# Side-chain recognition between a nanobody and a biotin carboxyl carrier protein

The target is the biotin carboxyl carrier protein of acetyl-CoA carboxylase from an Acidobacteriota bacterium.

Target sequence: MDFDDITRILDLMREHELAEFELERDDFKLRLRKQGPAGDGGDEDVAFAIVKSPIVGTFYRAPEPGAAPYADVGQVVKKGQTLCVIEAMKLMNEITADTDGEVVKVYVENAQSVQYGERLFAIKPR

Starting nanobody, numbered sequentially rather than by an antibody scheme: QVQLQESGGGLVQPGGSLRLSCAASGSTSNIMSMGWYRQVPGKERELVATIDLTGSTRFADSARGRFTISRGNAKNTVYLQMNNLKPEDTAVYYCWSWSVGGGPTETWGQGTQVTVSS

Here is the predicted structure of the unmutated complex.
């Protein structure tokens, strides 16, 4: 596979509006991802406000076992409303919505580690 | 580690009121939720009320409308205001906390007796 072949694949991706192309052969893998305005494979993110972790830590959706999550898919939240808590180095960081909207996706499971900049929620603005 | 100290229990007549207090000490920056459970002899401990670091509260059905829960200025103290007390509210009331950091941990106080009787 040479650069002309790669160029042809890129043209096909553009022509057919493909966001991703994969080809796997014997000892060869090719993966091309088109970086669009909506991000990587962000099929649901084009019109959404993405809430990201400001720190490395542990993600908590609820205050205790058995309690309802602070925010869940389908809920309408207001600016300033608590979405989750991230614990890092024995400090508790309350993460709040920065816009009014409906929570359309939660990317992280309770008690899971998150990195700086990791997506936490997608909110459809009102 | 978190340590919890209850106070405010005692004897009260039916229809009366009591205010329970719980002070947390130790590693209190990790507390996500605090509250109260109660236990009647021969029964399991049951939820009464909790309040979390955001101010959200949970109540058992038996407490809803009669009890309120609040936090002190330092956030390491929680209060349970119990109004219109009934004989069936007689129990040992335990302060409870839920902490994170180094793994989730449940902590209990020693308990304070509440007795509602003539």
């Amino acid at each position: 596979m040479d650069f002309d072949d790669i160029t042809r694949i890129l043209d096909l991706m553009r022509e057919h509006e493909l966001a991703e192309f994969e080809l796997e052969r014997d000892d060869f893998k090719l993966r091309l991802r088109k970086q669009g305005p909506a991000g990587d494979g962000g099929d649901e993110d084009v019109a959404f406000a993405i809430v990201k972790s400001p720190i490395v830590g542990t993600f908590y959706r609820a205050p205790e076992p058995g309690a309802a999550p602070y925010a869940d898919v389908g809920q309408v939240v207001k600016k300033g409303q608590t979405l989750c808590v991230i614990e890092a180095m024995k400090l508790m960081n309350e993460i709040t919505a920065d816009t009014d909207g409906e929570v359309v996706k939660v990317y992280v499971e309770n008690a899971q580690s998150v990195q700086y900049g990791e997506r936490l929620f997608a909110i459809k603005p009102r | 580690q978190v340590q919890l100290q209850e106070s405010g229990g005692g004897l009260v007549q039916p229809g009366g009121s009591l205010r329970l207090s719980c002070a947390a000490s130790g590693s209190t920056s990790n507390i996500m939720s605090m509250g109260w459970y109660r236990q009647v002899p021969g029964k399991e401990r049951e939820l009464v009320a909790t309040i979390d670091l955001t101010g959200s509260t949970r109540f058992a059905d038996s407490a809803r409308g009669r009890f309120t829960i609040s936090r002190g200025n330092a956030k390491n103290t929680v209060y349970l205001q119990m109004n219109n007390l009934k004989p069936e509210d007689t129990a040992v009331y335990y302060c409870w906390s839920w902490s994170v950091g180094g793994g989730p941990t449940e902590t209990w106080g020693q308990g304070t007796q509440v007795t509602v009787s003539s």

All structures and binding effects described here are computed predictions, and none is an experimental observation.

## The CDR1 and CDR2 loops

In round 1, the binder substitution p.Ser56Gln outperforms the starting sequence in silico and becomes the working design. Ser56, in CDR2, makes no lasting contact, whereas glutamine lies against target Tyr70. Its extra length probably bridges a gap that serine cannot span.

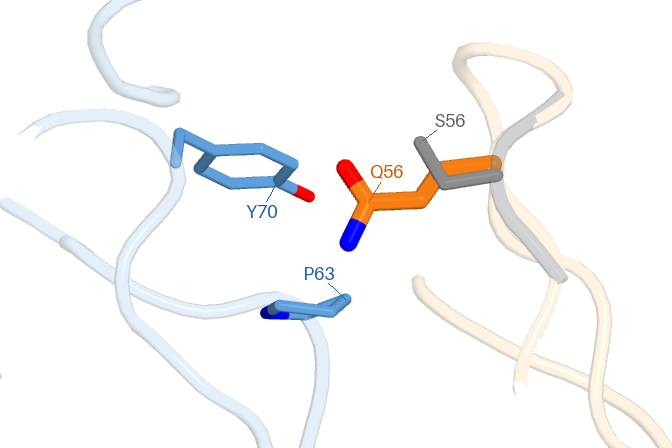
Binder p.Ser56Gln near target Pro63 and Tyr70, with the old side chain gray, the new one orange and target residues blue. The close-ups each come from a single predicted structure, whose polar contacts are dashed; only those that persist from model to model count as bonds in the text.

Round 2 tries p.Ser29Thr in CDR1, with essentially no predicted effect. Both side chains only graze target Lys90 and Met92, so the added methyl group seems to have little to rest on. Serine stays.

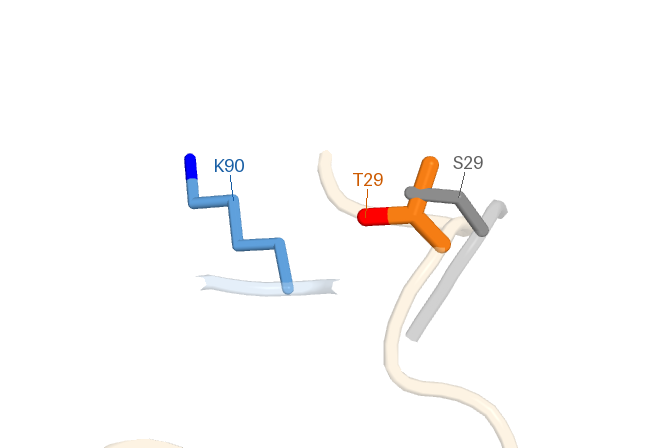
Binder p.Ser29Thr near target Lys90.

The CDR2 substitution p.Thr54Ser, in round 3, is predicted to destabilize the complex and is dropped. Thr54 sits against target Tyr70 and Glu94. The serine variant cannot be docked reliably, so its contacts are unknown, but the missing methyl group may have supplied useful packing.

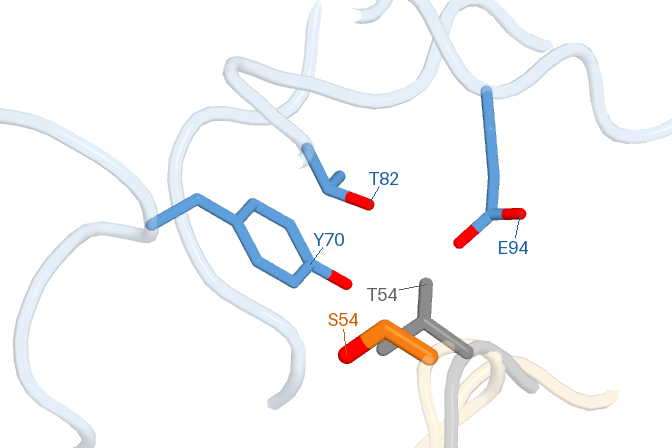
Binder p.Thr54Ser with target Tyr70, Thr82 and Glu94.

Round 4 combines p.Asp52Ser and p.Gln56Asn in CDR2, and the pair underperforms in silico. Serine keeps the aspartate's contact with target Pro63 but loses its hydrogen bond to target Tyr70, a ring that the shorter Asn56 hardly reaches. Binder Leu53 also parts from target Val85. Either shortening could be responsible, and neither is kept.

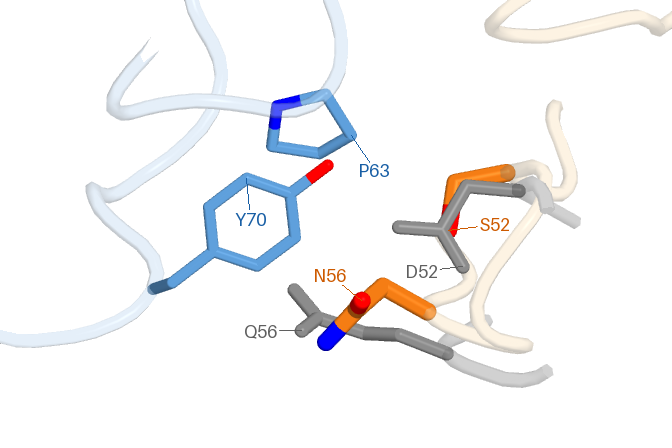
Binder p.Asp52Ser and p.Gln56Asn beside target Pro63 and Tyr70.

## The target's Glu64 loop and neighboring strands

With p.Trp96Tyr in CDR3, round 5 performs about as well in silico as the working design, which remains unchanged. Tryptophan rests on target Glu64, while the smaller tyrosine only brushes Glu64 and Pro65. That looser contact carries no evident predicted cost.

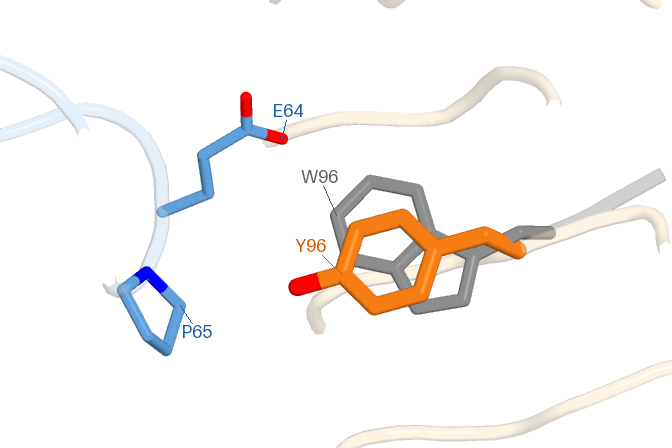
Binder p.Trp96Tyr near target Glu64 and Pro65.

In round 6, p.Ser33Thr and p.Leu53Phe together are predicted to stabilize the complex, and both are adopted. In CDR1, Ser33 hydrogen-bonds to target Glu64, whereas threonine bonds to the backbone of target Pro63. In CDR2, phenylalanine preserves leucine's contacts with target Val85 and Met92 and extends to Glu94. A broad ring plausibly suits this nonpolar strand surface, although the gain cannot be assigned to either substitution alone.

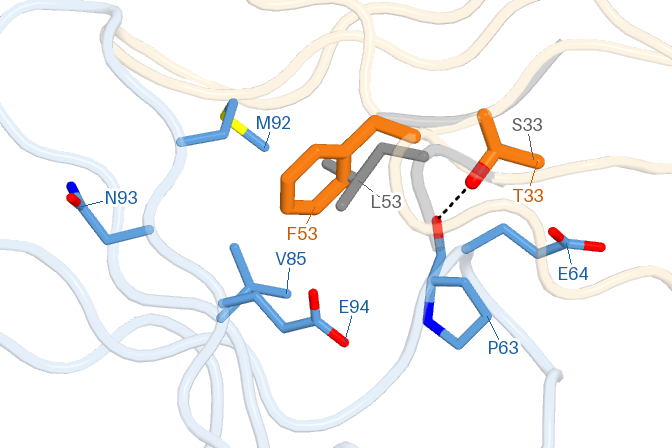
Binder p.Ser33Thr and p.Leu53Phe with target Pro63, Glu64, Val85, Met92, Asn93 and Glu94.

Round 7 introduces p.Arg58Ser in CDR2, which underperforms in silico. Arginine forms a salt bridge with target Glu64 and lies against target Ala67. Serine holds no persistent contact, and binder Thr50 loses touch with Glu64 too. A long, positive side chain appears well matched to this acidic loop, and Arg58 is retained.

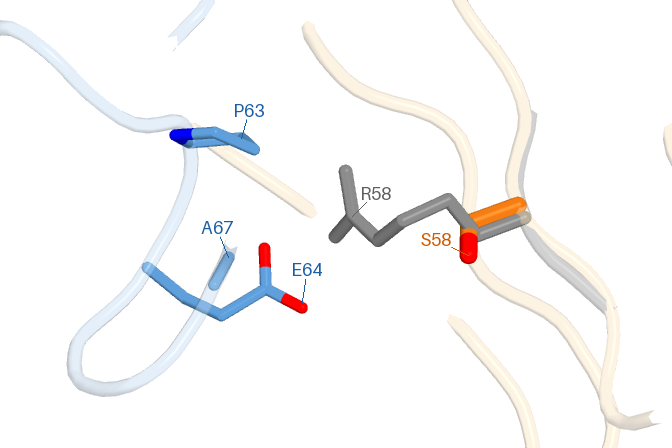
Binder p.Arg58Ser with target Pro63, Glu64 and Ala67.

Pairing p.Asp52Val with p.Trp98Asn in round 8 is predicted to destabilize the complex severely, and both are discarded. No trustworthy binding geometry emerges. Valine cannot reproduce the hydrogen bond from Asp52 to target Tyr70, and asparagine lacks the large ring that CDR3's Trp98 lays over target Glu64 and Pro65. Either loss, or both, may account for the result.

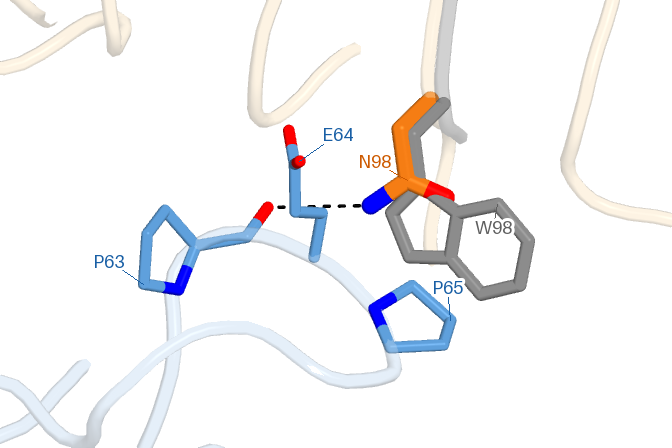
Binder p.Trp98Asn beside target Pro63, Glu64 and Pro65.

## CDR3 and the surface around target Met92

Round 9 places p.Val100Arg and p.Gly101Gln in CDR3, and the variant underperforms by a wide margin in silico. In the working design, which is kept, Val100 nestles against target Tyr60, Glu87 and Met92, while Gly101 skims Tyr60 and Glu87. The variant's placement is too uncertain to interpret. Arginine might be expected to pair with Glu87, but these long polar side chains may simply crowd the site.

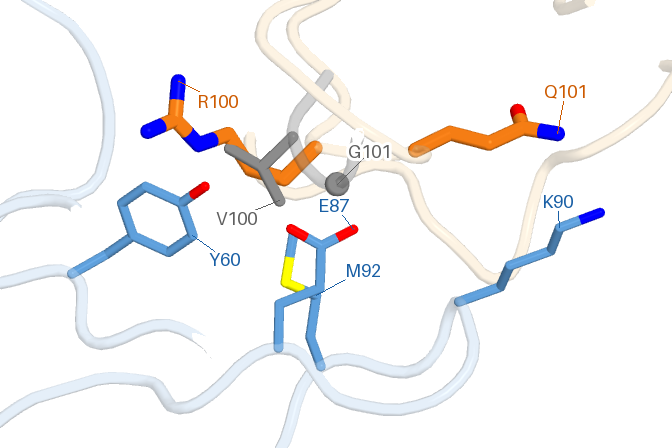
Binder p.Val100Arg and p.Gly101Gln with target Tyr60, Glu87, Lys90 and Met92.

A less stable complex is predicted for p.Phe53Gln in round 10, so phenylalanine stays. Glutamine leaves target Val85, Met92 and Glu94 to pack against and hydrogen-bond with target Tyr70, while binder Asp52 loses its own bond to that residue. Binder Asn30 and Thr54 switch partners, and new hydrogen bonds link Asn30 to the target's Met92 backbone and the binder's Gly102 backbone to target Glu87. These polar gains apparently fail to repay the lost nonpolar packing.

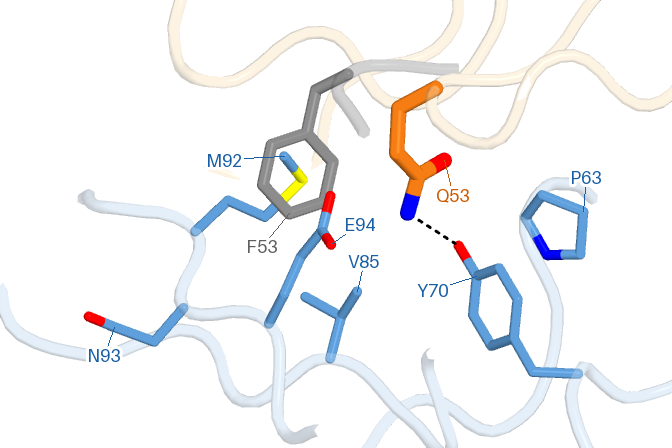
Binder p.Phe53Gln with target Pro63, Tyr70, Val85, Met92, Asn93 and Glu94.

Round 11 revisits p.Trp96Tyr, which now outperforms the working design in silico and is carried forward. Tyrosine rests on target Glu64 as tryptophan does, and the binder's framework Tyr37 gains a hydrogen bond to that glutamate. Binder Trp98 reaches target Tyr60 and binder Glu106 meets target Pro65, although Thr50 and Gln56 of the binder lose their contacts. The smaller ring may let its neighbors settle differently. Since it makes no difference in round 5, its benefit seems to depend on the background containing Thr33 and Phe53.

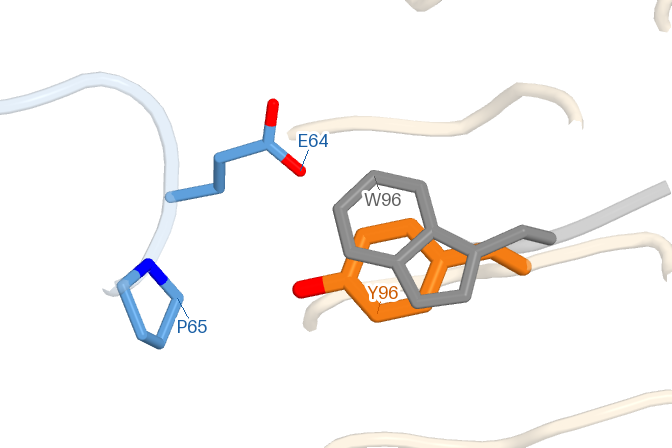
Binder p.Trp96Tyr beside target Glu64 and Pro65.

Together, p.Thr33Asp and p.Val100Met are predicted to destabilize the complex greatly in round 12, and neither is retained. Thr33 bonds to the backbone of target Pro63 and touches target Glu64, so an aspartate there could be repelled. Methionine may also be too long for valine's place by target Tyr60, Glu87 and Met92. Without a dependable model of the complex, both explanations remain conjecture.

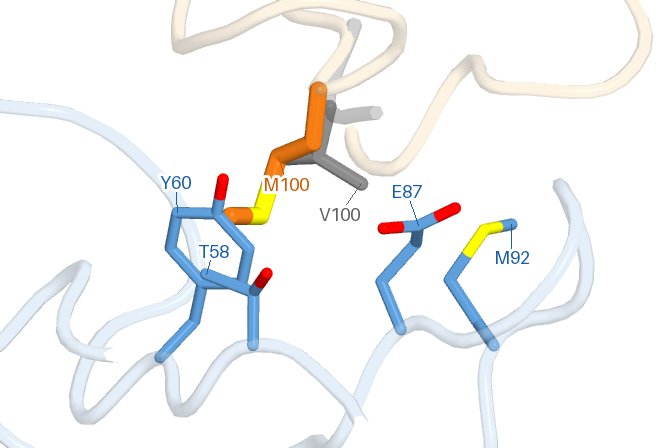
Binder p.Val100Met, overlaid on the earlier design's pose, with target Thr58, Tyr60, Glu87 and Met92.

In round 13, the CDR3 pair p.Val100Ile and p.Glu106Val underperforms in silico and is set aside. Isoleucine keeps valine's target partners, Tyr60, Glu87 and Met92, but Val106 gives up the glutamate's contact with target Pro65. Contacts gained elsewhere, including a hydrogen bond from binder Tyr96 to target Glu64, do not rescue the variant. The change at 106 is the visible loss, but isoleucine's extra bulk could also contribute.

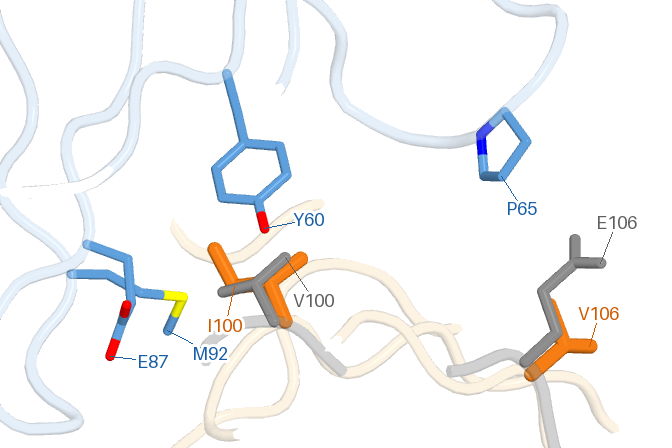
Binder p.Val100Ile and p.Glu106Val with target Tyr60, Pro65, Glu87 and Met92.

## The flanks of the interface

Round 14 brings p.Thr54Ile and p.Pro104Thr, which jointly outperform the working design in silico and are incorporated. Thr54 at this stage touches only target Glu94, while isoleucine also covers target Tyr70 and Thr82. In CDR3, Thr104 settles against target Tyr60, which proline scarcely meets. Binder Thr50 regains target Glu64, and binder Phe53 releases Glu94. A benefit from nonpolar bulk at 54 would agree with round 3, though either substitution could supply the gain.

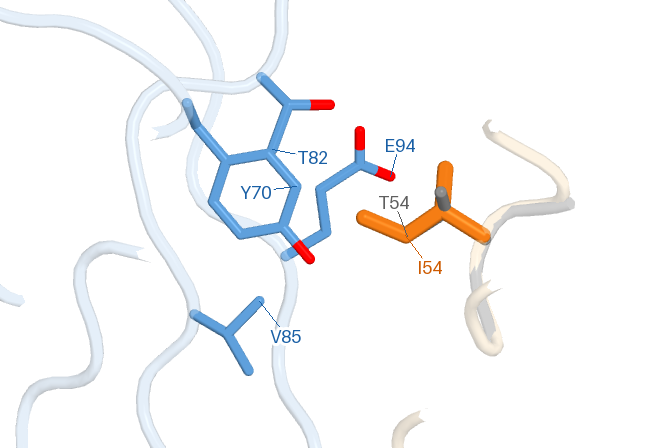
Binder p.Thr54Ile with target Tyr70, Thr82, Val85 and Glu94.

Tried again in round 15, p.Ser29Thr leaves predicted stability about the same and is not adopted. Threonine, like serine, remains at the fringe of target Lys90 and Met92.

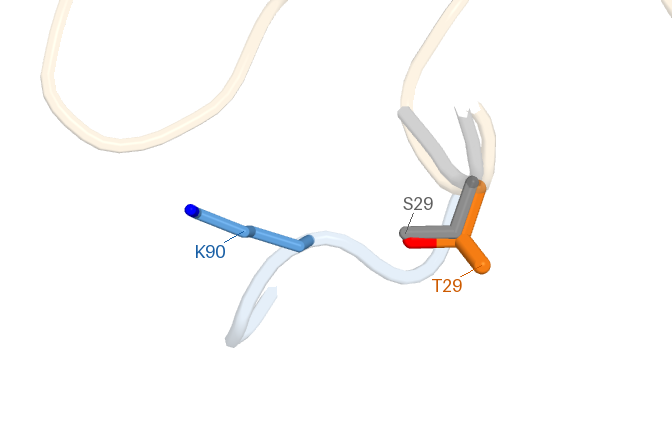
Binder p.Ser29Thr beside target Lys90.

Round 16's p.Phe53Ser is predicted to destabilize the complex, so Phe53 remains. Serine still touches target Met92 but misses target Val85, which binder Ile54 takes up. Binder Thr33, Thr50 and Arg58 all lose packing against target Glu64. As with glutamine, a polar side chain seems a poor replacement for the ring on this nonpolar patch.

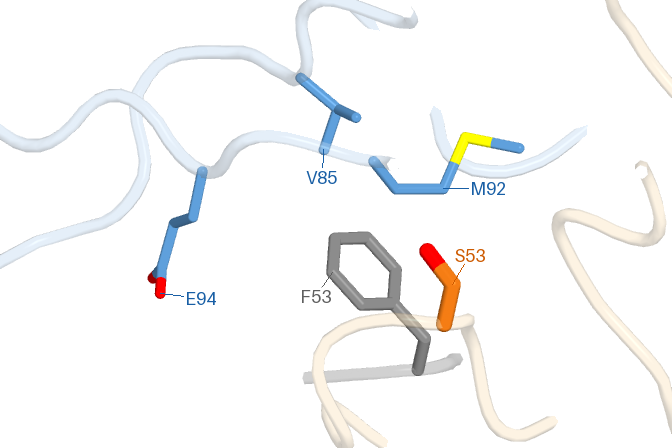
Binder p.Phe53Ser with target Val85, Met92 and Glu94.

In round 17, p.Glu106Gln underperforms sharply in silico and is rejected. Both side chains make only glancing contact with target Pro65. Binder Tyr96 gains a hydrogen bond to target Glu64, while binder Thr50 and Arg58 stop packing against it. These shifts do not explain so large an effect. The negative charge, also removed in round 13, may matter indirectly.

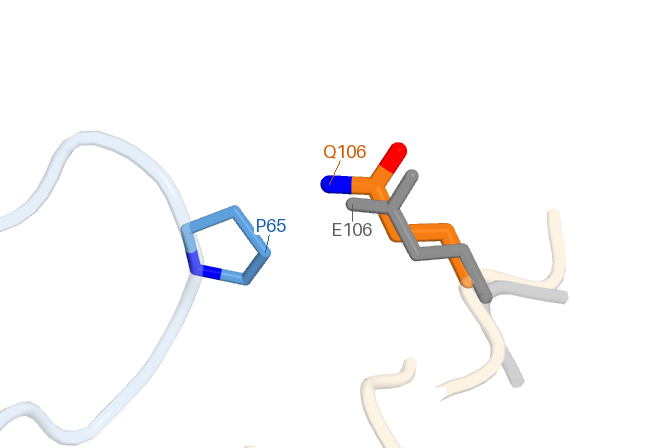
Binder p.Glu106Gln near target Pro65.

## What the target asks of a binder

The best design overall is that of round 14, carrying p.Ser33Thr, p.Leu53Phe, p.Thr54Ile, p.Ser56Gln, p.Trp96Tyr and p.Pro104Thr. It far outperforms the starting nanobody in silico, with moderate confidence in the modelled interface.

Final sequence: QVQLQESGGGLVQPGGSLRLSCAASGSTSNIMTMGWYRQVPGKERELVATIDFIGQTRFADSARGRFTISRGNAKNTVYLQMNNLKPEDTAVYYCYSWSVGGGTTETWGQGTQVTVSS

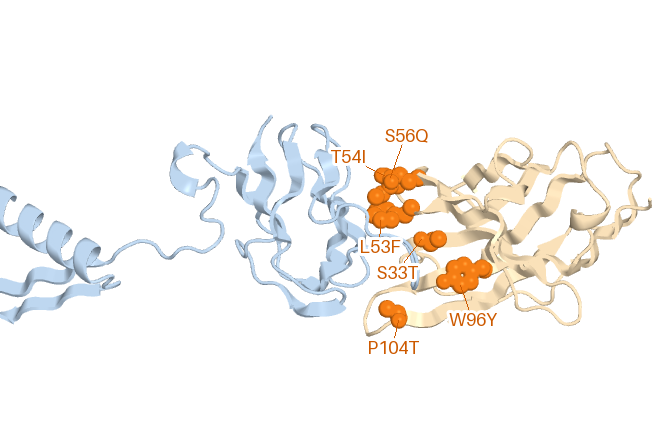
The whole final complex, with the target pale blue, the binder pale orange and side chains that differ from the start as orange spheres.

The predictions favor a binder that surrounds the target's Pro63–Glu64–Pro65 loop. Binder Arg58 supplies a positive charge, Tyr37 and Thr33 supply hydrogen bonds, and Tyr96 and Trp98 provide aromatic cover.

On the neighboring surface, they favor nonpolar bulk, with binder Phe53 over target Val85 and Met92, and binder Ile54 against target Tyr70, Thr82 and Glu94. Alongside, binder Asp52 hydrogen-bonds to target Tyr70, and the long, polar Gln56 ends up bonded to target Thr82. Near target Tyr60 they favor compact Val100 and Thr104, although every alternative at 100, like threonine at 104, is tested only in a pair. Binder position 29 accepts serine or threonine equally.

The models disfavor polar residues at binder position 53, serine at 54 or 58, and loss of glutamate at 106. Paired substitutions also suggest caution with an acid at 33, replacement of Asp52 or Trp98, and larger side chains at 100 and 101. New hydrogen bonds alone do not guarantee a predicted gain, particularly when nonpolar packing is given up.